Fitting a minibinder to an anti-sigma factor antagonist

A lone phenylalanine is the only aromatic residue in this largely helical site on an anti-sigma factor antagonist from an Acidobacteriota bacterium. All structures and binding changes here are a computer model's predictions, not observations.

The target: MLEIKKEQVEPDIVVLHLSGRIGMGRTAEDLESAIQDLIQQNVSKVIVDLADVQRVDSTGFGTLVTSSQKLKRLSGEMRVVGAHGVVEEIAHSSQIPRIVPFHATLADAVAAFHSA

The starting binder, 94 residues long: SIKKLQKKIKKILRKYLEKVKNEPRLKEIIEEVLKLSPKEIDEFYKALVAGQVEALYLAVKAEEEGNEEKYKEMMKIAKTLAKFLKEYEEELAQ

Here is the predicted structure of the unmutated complex.
């Protein structure tokens, strides 16, 4: 249902490549757990890659928002890349980018961490 | 039915209008939900998600300001909307 592949792109920046769906059941919980593991490893700059994610329901969007909050508490940040289709449409209509910055590409998100 | 669920949701959201009178964006989102006709199924969903996101945003800001009472109020609204959205998604899947 949801696969999470971790990729460290810089010593302090990790990308979570998601594939499938983020929503009810274990999928939102799996994403939360992946972020908690990074926090325990002292990683607080996280990019969530949605390029292979076809659906994010309301639980999934809530998880992105609350996980972004957790990272900000640690002087870090969550950034999102690869949102498309209905996921992108709902995210923008729901004003999620006000809370969780969205970028078109992984390179853009990494550059944004360098400029912050 | 989805129509009955919409009516239940609107009834509860009307109670929140007074509590969010000083939060213009969240108030505006709730008012938009209350104006939607029962046939506007997708618009209702998107507005509920917007409300959930705004309540979470306000909770984040309240926490940053050290305003624990506002944090608790906004989180309560966010959790209520999350529950309604779960119910709404279940109705859409039928």
């Amino acid at each position: 249902m949801l696969e999470i592949k971790k990729e460290q792109v810089e010593p302090d920046i990790v990308v979570l490549h998601l594939s499938g769906r983020i929503g009810m059941g274990r999928t939102a919980e799996d994403l939360e757990s992946a972020i908690q593991d990074l926090i325990q490893q002292n990683v607080s700059k996280v990019i969530v890659d949605l390029a292979d994610v076809q659906r994010v329901d309301s639980t999934g969007f809530g998880t992105l928002v609350t996980s972004s909050q957790k990272l900000k508490r640690l002087s870090g940040e969550m950034r999102v890349v690869g949102a498309h289709g209905v996921v992108e449409e709902i995210a923008h209509s729901s004003q999620i980018p006000r809370i969780v910055p969205f970028h078109a590409t992984l390179a853009d998100a990494v550059a944004a961490f360098h400029s912050a | 039915s989805i129509k009955k669920l919409q009516k239940k949701i609107k009834k509860i959201l009307r109670k929140y209008l007074e509590k969010v009178k000083n939060e213009p964006r969240l108030k505006e989102i709730i008012e938009e939900v209350l104006k939607l006709s029962p046939k506007e199924i997708d618009e209702f969903y998107k507005a509920l998600v917007a409300g959930q996101v705004e309540a979470l945003y306000l909770a984040v800001k309240a926490e940053e300001e050290g305003n624990e009472e506002k944090y608790k109020e906004m989180m309560k609204i966010a959790k209520t909307l999350a529950k309604f959205l779960k119910e709404y998604e279940e109705e859409l899947a039928q």

Every substitution is in the binder. Each variant is built on and compared with the template, the best design so far.

Problem: Is binding diminished in the Val49Tyr/Gly51Ile variant? In binder helix 3, Val49 grazes target Ser58, Phe61, Ile90 and Ser94, while Gly51 has no steady contact.

Solution: Yes, predicted binding is greatly diminished, and no reliable bound arrangement emerges. Tyrosine may overfill the space around Val49, though Ile51 could share the blame.

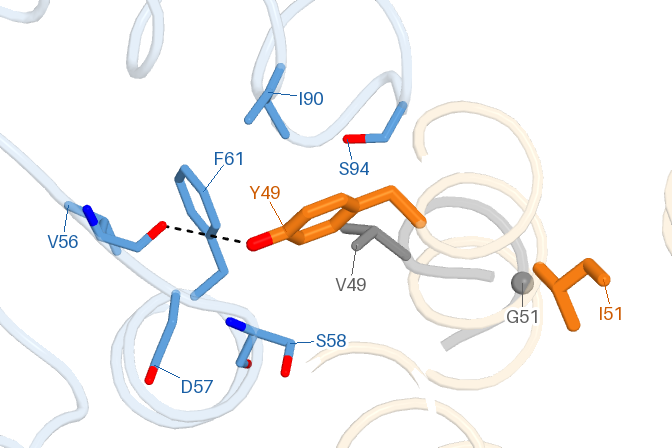
Val49Tyr/Gly51Ile near target Ser58, Phe61, Ile90 and Ser94, with old side chains gray, new ones orange and target residues blue. Each close-up shows one of several predicted models, with close polar atoms joined by dashes; only those that persist from model to model count as bonds in the text.

Problem: Is the binder improved by Tyr71Leu/Glu89Phe, both in helix 4? Tyr71 has no steady contact. Binder Glu89 lies against the like-charged target Asp57 and hydrogen-bonds to the side chain and backbone of target Ser58.

Solution: It appears not; predicted binding worsens sharply, with no convincing complex. Phenylalanine cannot make those hydrogen bonds, a plausible but unisolated cause.

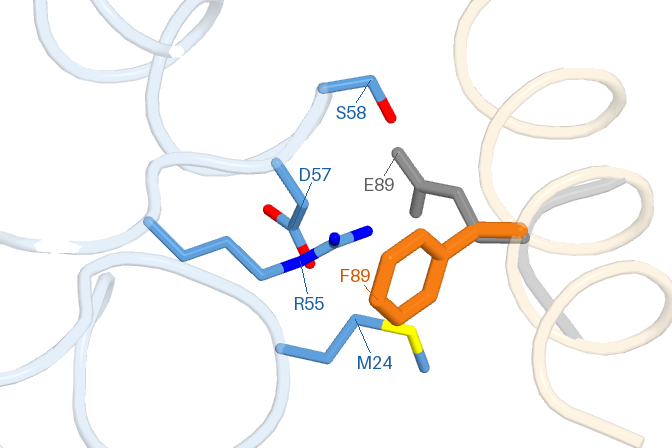
Glu89Phe beside target Asp57 and Ser58.

Problem: What is the expected outcome of Lys46Leu/Tyr71Phe? Lys46, in helix 3, forms a salt bridge with target Glu89; Tyr71 makes no lasting contact.

Solution: Probably much diminished binding, and the docking becomes uncertain. Leucine leaves the target's carboxylate without its partner, which may matter more than the lost tyrosine hydroxyl.

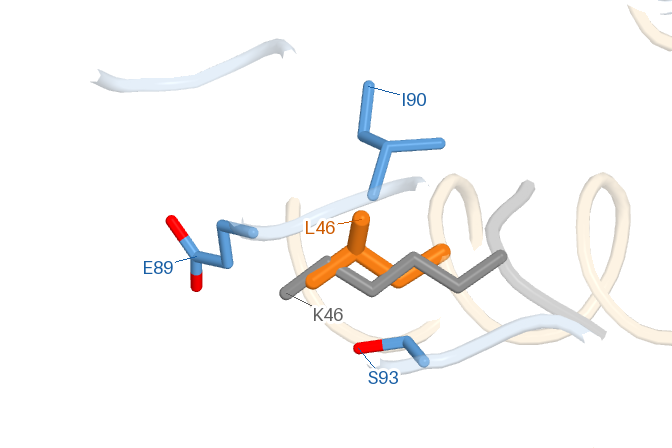
Lys46Leu near target Glu89, Ile90 and Ser93.

Problem: Is binding lower or higher after Glu54Tyr/Glu63Thr, in helix 3? Glu54 pairs with target Arg98; Glu63 pairs with target Arg73 and hydrogen-bonds to Gln69.

Solution: Far lower, the model predicts, and it finds no dependable fit. Threonine is probably too short, as well as uncharged, to replace Glu63, but the two effects cannot be separated.

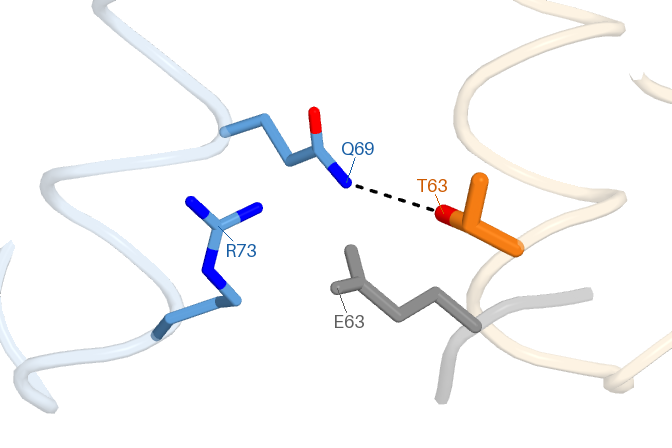
Glu63Thr near target Gln69 and Arg73.

Problem: Where does Leu85Thr land relative to the template? Leu85, in helix 4, rests on target Ser58.

Solution: Far below it in predicted binding, with no settled placement. Threonine is shorter, more polar and less suited to a helix, so it likely loses the packing that leucine supplies.

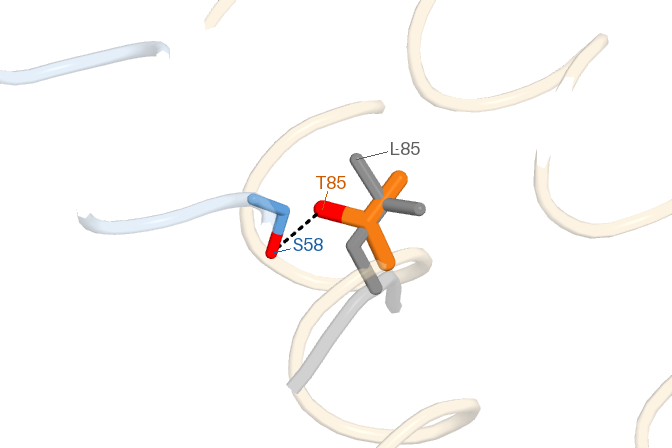
Leu85Thr beside target Ser58.

Problem: Could Ala50Val cost the binder some grip? Ala50, in helix 3, sits against target Ser94.

Solution: Yes, the predicted grip loosens, and the binder's position becomes doubtful. The helix seems to pass too close to the target here for a branched side chain.

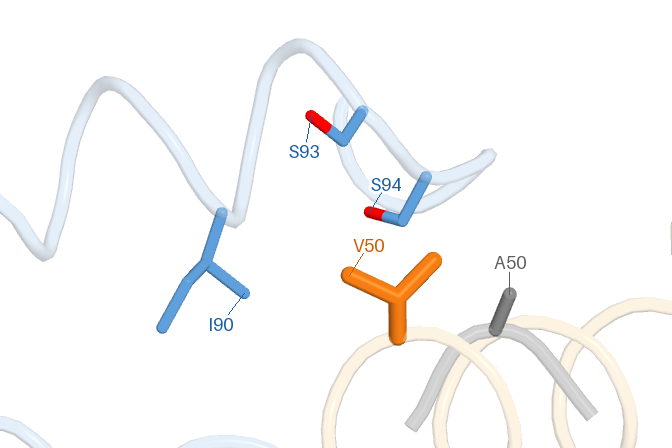
Ala50Val near target Ile90, Ser93 and Ser94.

Problem: Is binding diminished in the Leu56His/Glu63Tyr variant? Leu56, in helix 3, lies on target Val65 and Thr66; Glu63 engages target Gln69 and Arg73.

Solution: Yes, greatly by prediction, and no trustworthy complex forms. A polar ring on a largely nonpolar patch and a lost salt bridge could each be responsible.

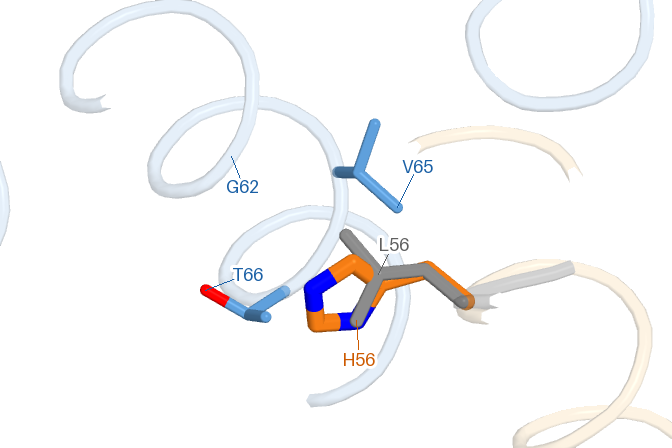
Leu56His near target Gly62, Val65 and Thr66.

Problem: Is the binder improved by Ala47Lys/Glu64Met? Neither helix 3 residue touches the target steadily.

Solution: It appears so; predicted binding rises, and this variant becomes the template. Met64 settles against target Arg73, and the backbone of binder Lys46 gains a hydrogen bond to target Ser94. Methionine may suit arginine's hydrocarbon stem, though Lys47, still without steady contact, could help indirectly.

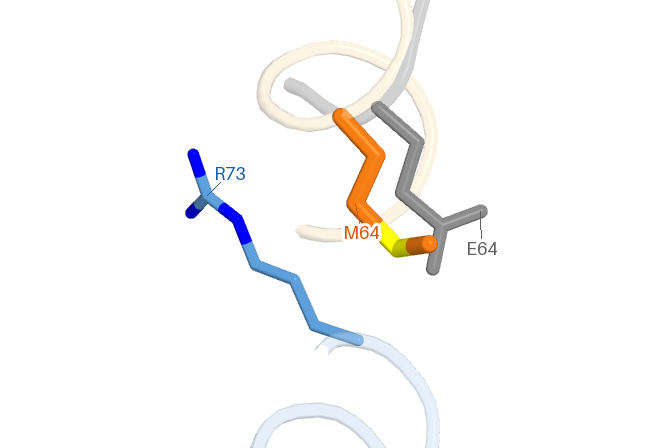
Glu64Met beside target Arg73.

Problem: What is the expected outcome of Ala50Ile/Gln52Leu? Ala50 meets target Ser94, and Gln52, also in helix 3, only brushes target Ser58.

Solution: Probably much weaker binding, with no credible docking. Isoleucine likely repeats the crowding suspected for valine at position 50; leucine's share is unknown.

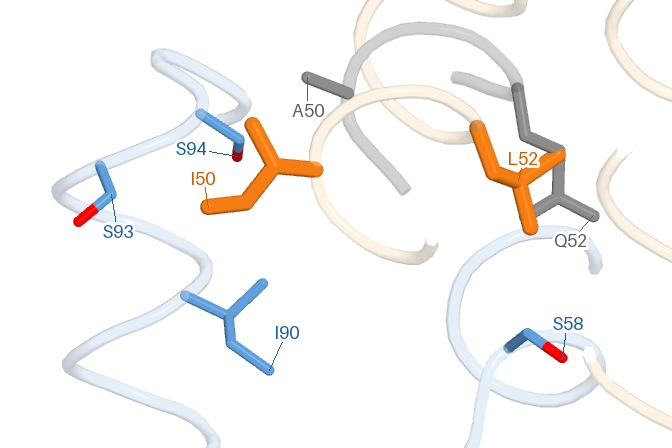
Ala50Ile/Gln52Leu near target Ser58, Ser93 and Ser94.

Problem: Is binding lower or higher after Asp42Phe? Asp42, in helix 3, has no steady partner on the target.

Solution: Higher, by prediction, and Phe42 joins the template. Its ring covers target Val86 and Ile90, probably burying nonpolar surface that a short, charged aspartate could not use.

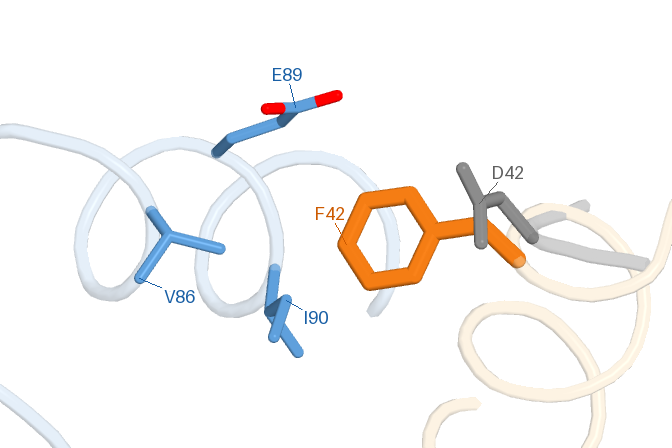
Asp42Phe near target Val86, Glu89 and Ile90.

Problem: Where does Gln52Met/Lys86Glu land relative to the template? Gln52 skims target Ser58, and Lys86, in helix 4, skims target Thr59.

Solution: On par in predicted binding, so the template stays. Met52 leans on target Ser58, which Glu86 just reaches. These contacts may be too modest to matter, or the effects may cancel.

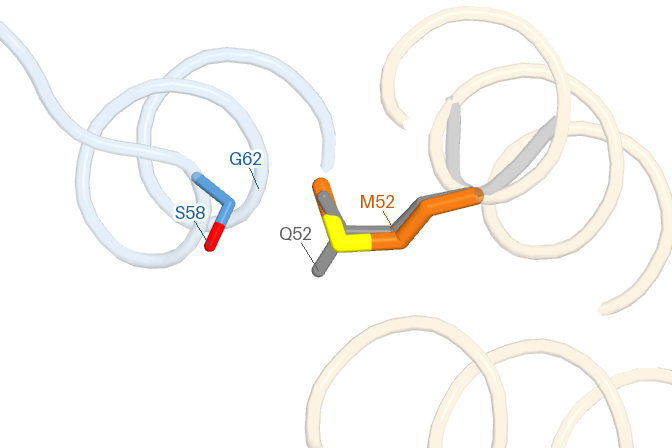
Gln52Met near target Ser58 and Gly62.

Problem: Could Glu54Trp cost the binder some grip? Glu54 holds a salt bridge with target Arg98.

Solution: No, the predicted grip stays about the same, and the substitution is not kept. Trp54 lies on target Arg98 and Ile99, while binder Gln52, Val53 and Tyr57 gain contacts with the target's Ser58 backbone, Phe61 and Gln69, respectively. These gains apparently offset the lost charge pair.

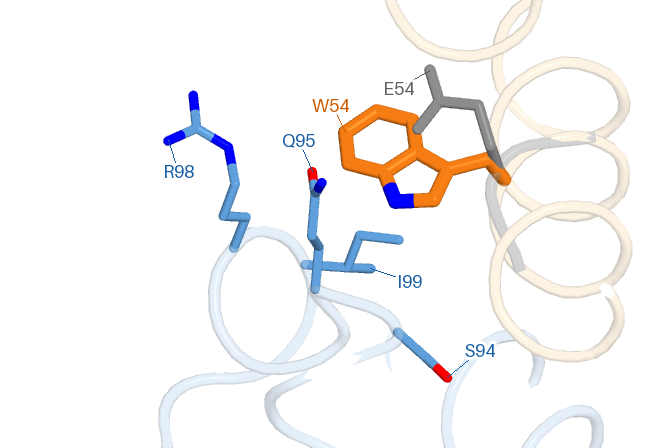
Glu54Trp near target Arg98 and Ile99.

Problem: Is binding diminished in the Val49Phe/Met64Asp variant? Val49 now nestles against target Phe61, Ile90 and Ser94, and Met64 against target Arg73.

Solution: Yes, predicted binding is greatly diminished. Phe49 adds target Asp57 and Ser58 to its contacts, but Asp64 makes no steady contact. Binder Lys46, Val53 and Leu56 lose their packing on target Ile90, Val65 and Gly62, respectively. The ring may prop the surfaces apart, though losing methionine could also hurt.

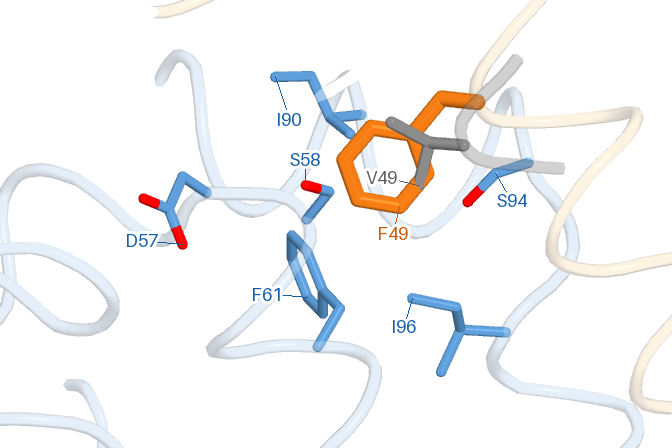
Val49Phe among target Asp57, Ser58, Phe61, Ile90 and Ser94.

Problem: Is the binder improved by Val53Ile/Glu89Asn? Val53 fits against target Val65 and Ile96; binder Glu89 hydrogen-bonds to target Ser58.

Solution: It appears not; predicted binding falls steeply, leaving no reliable arrangement. Isoleucine may crowd a snug spot, or asparagine may fall short of the serine.

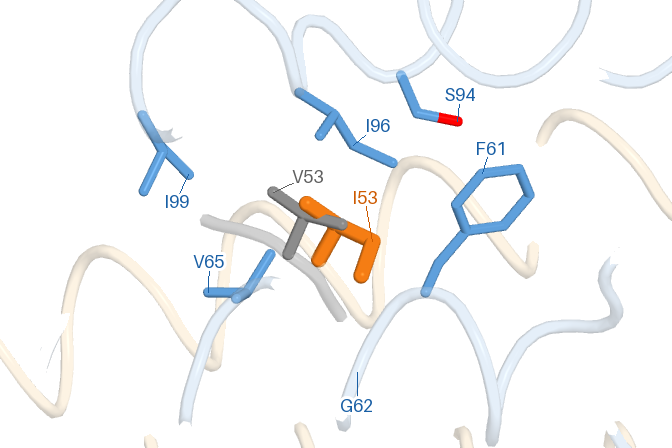
Val53Ile near target Phe61, Val65 and Ile96.

Problem: What is the expected outcome of Arg25Lys? Arg25, in helix 2, hydrogen-bonds to target Gln95 and touches both it and the like-charged Arg98.

Solution: Probably unchanged binding, and the template stands. Lys25 keeps the Gln95 contacts and stays near Arg98 without packing on it, so either long, positive side chain seems adequate.

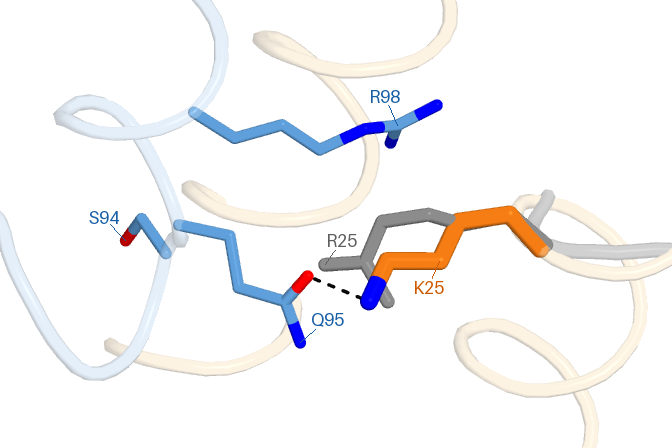
Arg25Lys near target Gln95 and Arg98.

Problem: Is binding lower or higher after Arg25Lys/Glu63Asp? Arg25 contacts target Gln95 and Arg98, and Glu63 pairs with target Arg73.

Solution: Lower, in the model. Asp63 keeps the salt bridge, while Lys25 touches Arg98 but loses Gln95. Since Arg25Lys alone looks neutral, suspicion falls on aspartate, whose shorter reach may shift the fit.

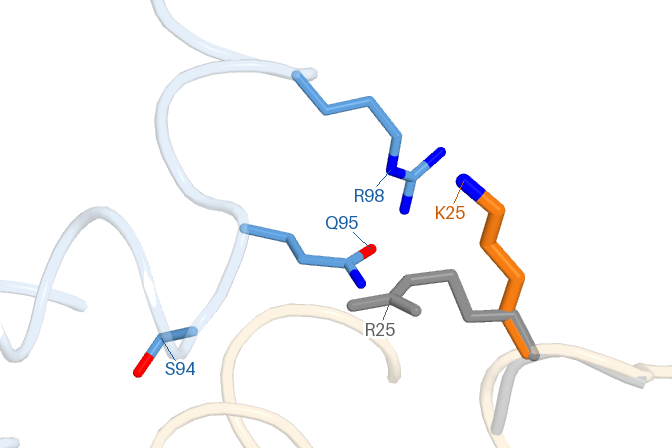
Arg25Lys, from the Arg25Lys/Glu63Asp variant, near target Gln95 and Arg98.

Problem: Where does Ala50Gly/Gln52Tyr land relative to the template? Ala50 presses on target Ser94, while Gln52 hardly reaches target Ser58.

Solution: Above it in predicted binding, so both substitutions carry forward. Gly50 only grazes Ser94, and Tyr52 lies over target Gly62. Binder Tyr57 gains contact with target Gln69, while Val49 loses target Phe61. The ring may fill space left by the target's glycine while Gly50 eases a close approach, but neither is tested alone.

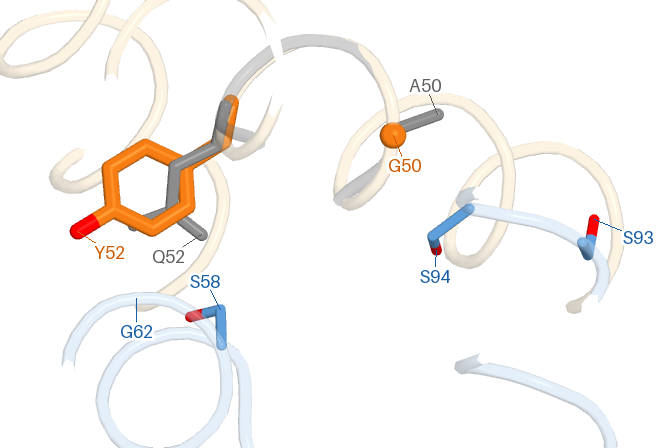
Ala50Gly/Gln52Tyr near target Ser58, Gly62 and Ser94.

Problem: Could Leu85Lys/Glu89Asn cost the binder some grip? Both original residues meet target Ser58, Leu85 by packing and Glu89 by hydrogen bonds; the latter also touches target Asp57.

Solution: Yes, the predicted grip loosens greatly, and no clear docking survives. Removing the like charge beside Asp57 evidently cannot make up for disturbing both partners of Ser58.

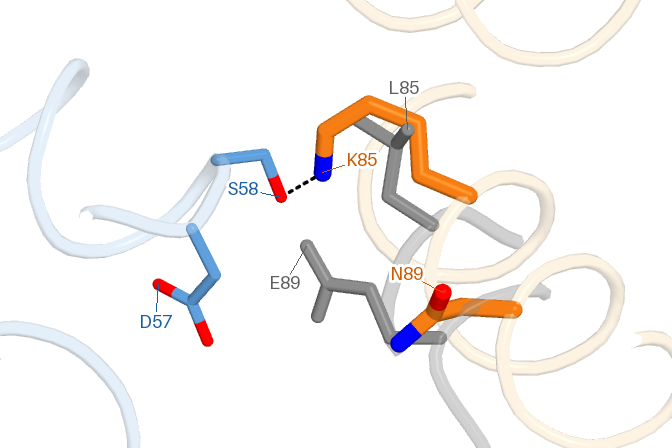
Leu85Lys/Glu89Asn near target Asp57 and Ser58.

Problem: Is binding diminished in the Ile12Thr/Val60Ser variant? Ile12, in helix 1, has no steady target contact; Val60, in helix 3, rests on target Gln69.

Solution: No; predicted binding is enhanced, and this variant becomes the template. Ser60 stays against Gln69 and hydrogen-bonds to it and to target Arg73. Binder Val49 regains target Phe61 but loses Ile90. A hydroxyl plausibly suits these polar neighbors better than valine does, though Thr12, without steady contact, may contribute.

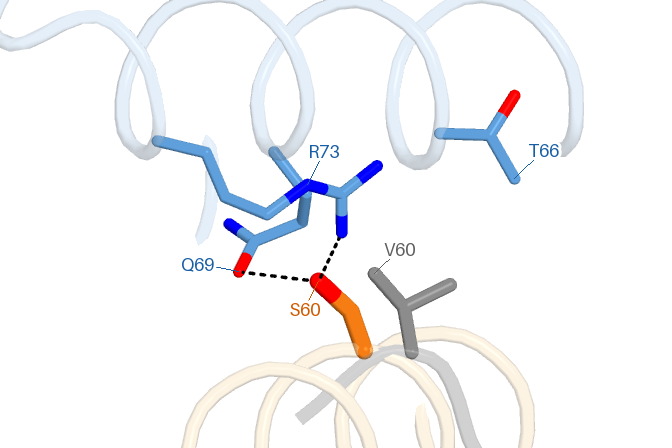
Val60Ser near target Thr66, Gln69 and Arg73.

That variant is the overall best, carrying Ile12Thr/Asp42Phe/Ala47Lys/Ala50Gly/Gln52Tyr/Val60Ser/Met64 in place of Glu64. Its interface is confidently modelled, and its predicted binding is far better than the starting binder's.

Its sequence: SIKKLQKKIKKTLRKYLEKVKNEPRLKEIIEEVLKLSPKEIFEFYKKLVGGYVEALYLASKAEMEGNEEKYKEMMKIAKTLAKFLKEYEEELAQ

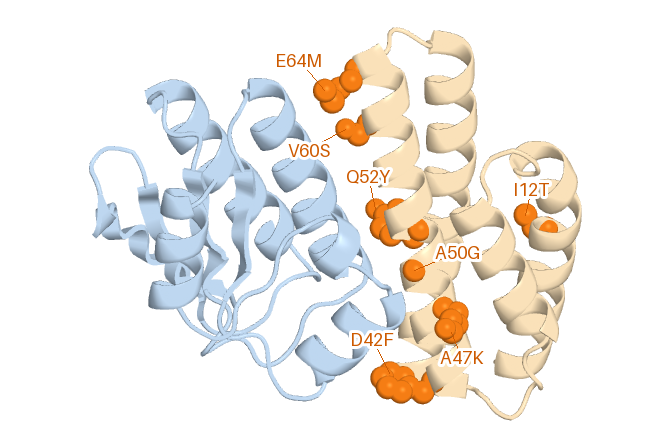
The final complex, with the target pale blue, the binder pale orange and side chains that differ from the start as orange spheres.

What does this target want? The predictions favor a closely fitted helix 3, with binder Val49, Val53 and Leu56 on the surface formed by target Phe61, Gly62, Val65, Thr66 and Ile96, and binder Tyr57 on target Gln69 and Ile99. They favor an aromatic ring at binder position 42, by target Ile90, and, as a pair, tyrosine at 52 over target Gly62 and glycine at 50.

Around the edge, they favor binder Lys46 opposite target Glu89, and binder Ser60, Glu63 and Met64 around target Gln69 and Arg73. Binder Leu85 and Glu89 seem best kept on target Ser58, despite the nearby Asp57. Binder position 54 accepts glutamate or tryptophan, and 25 accepts arginine or lysine.

The predictions disfavor branching at binder position 50 and threonine at 85. Less certainly, because the substitutions come in pairs, they disfavor rings at 49, a shorter acid at 63 and any of the tested replacements for binder Glu89.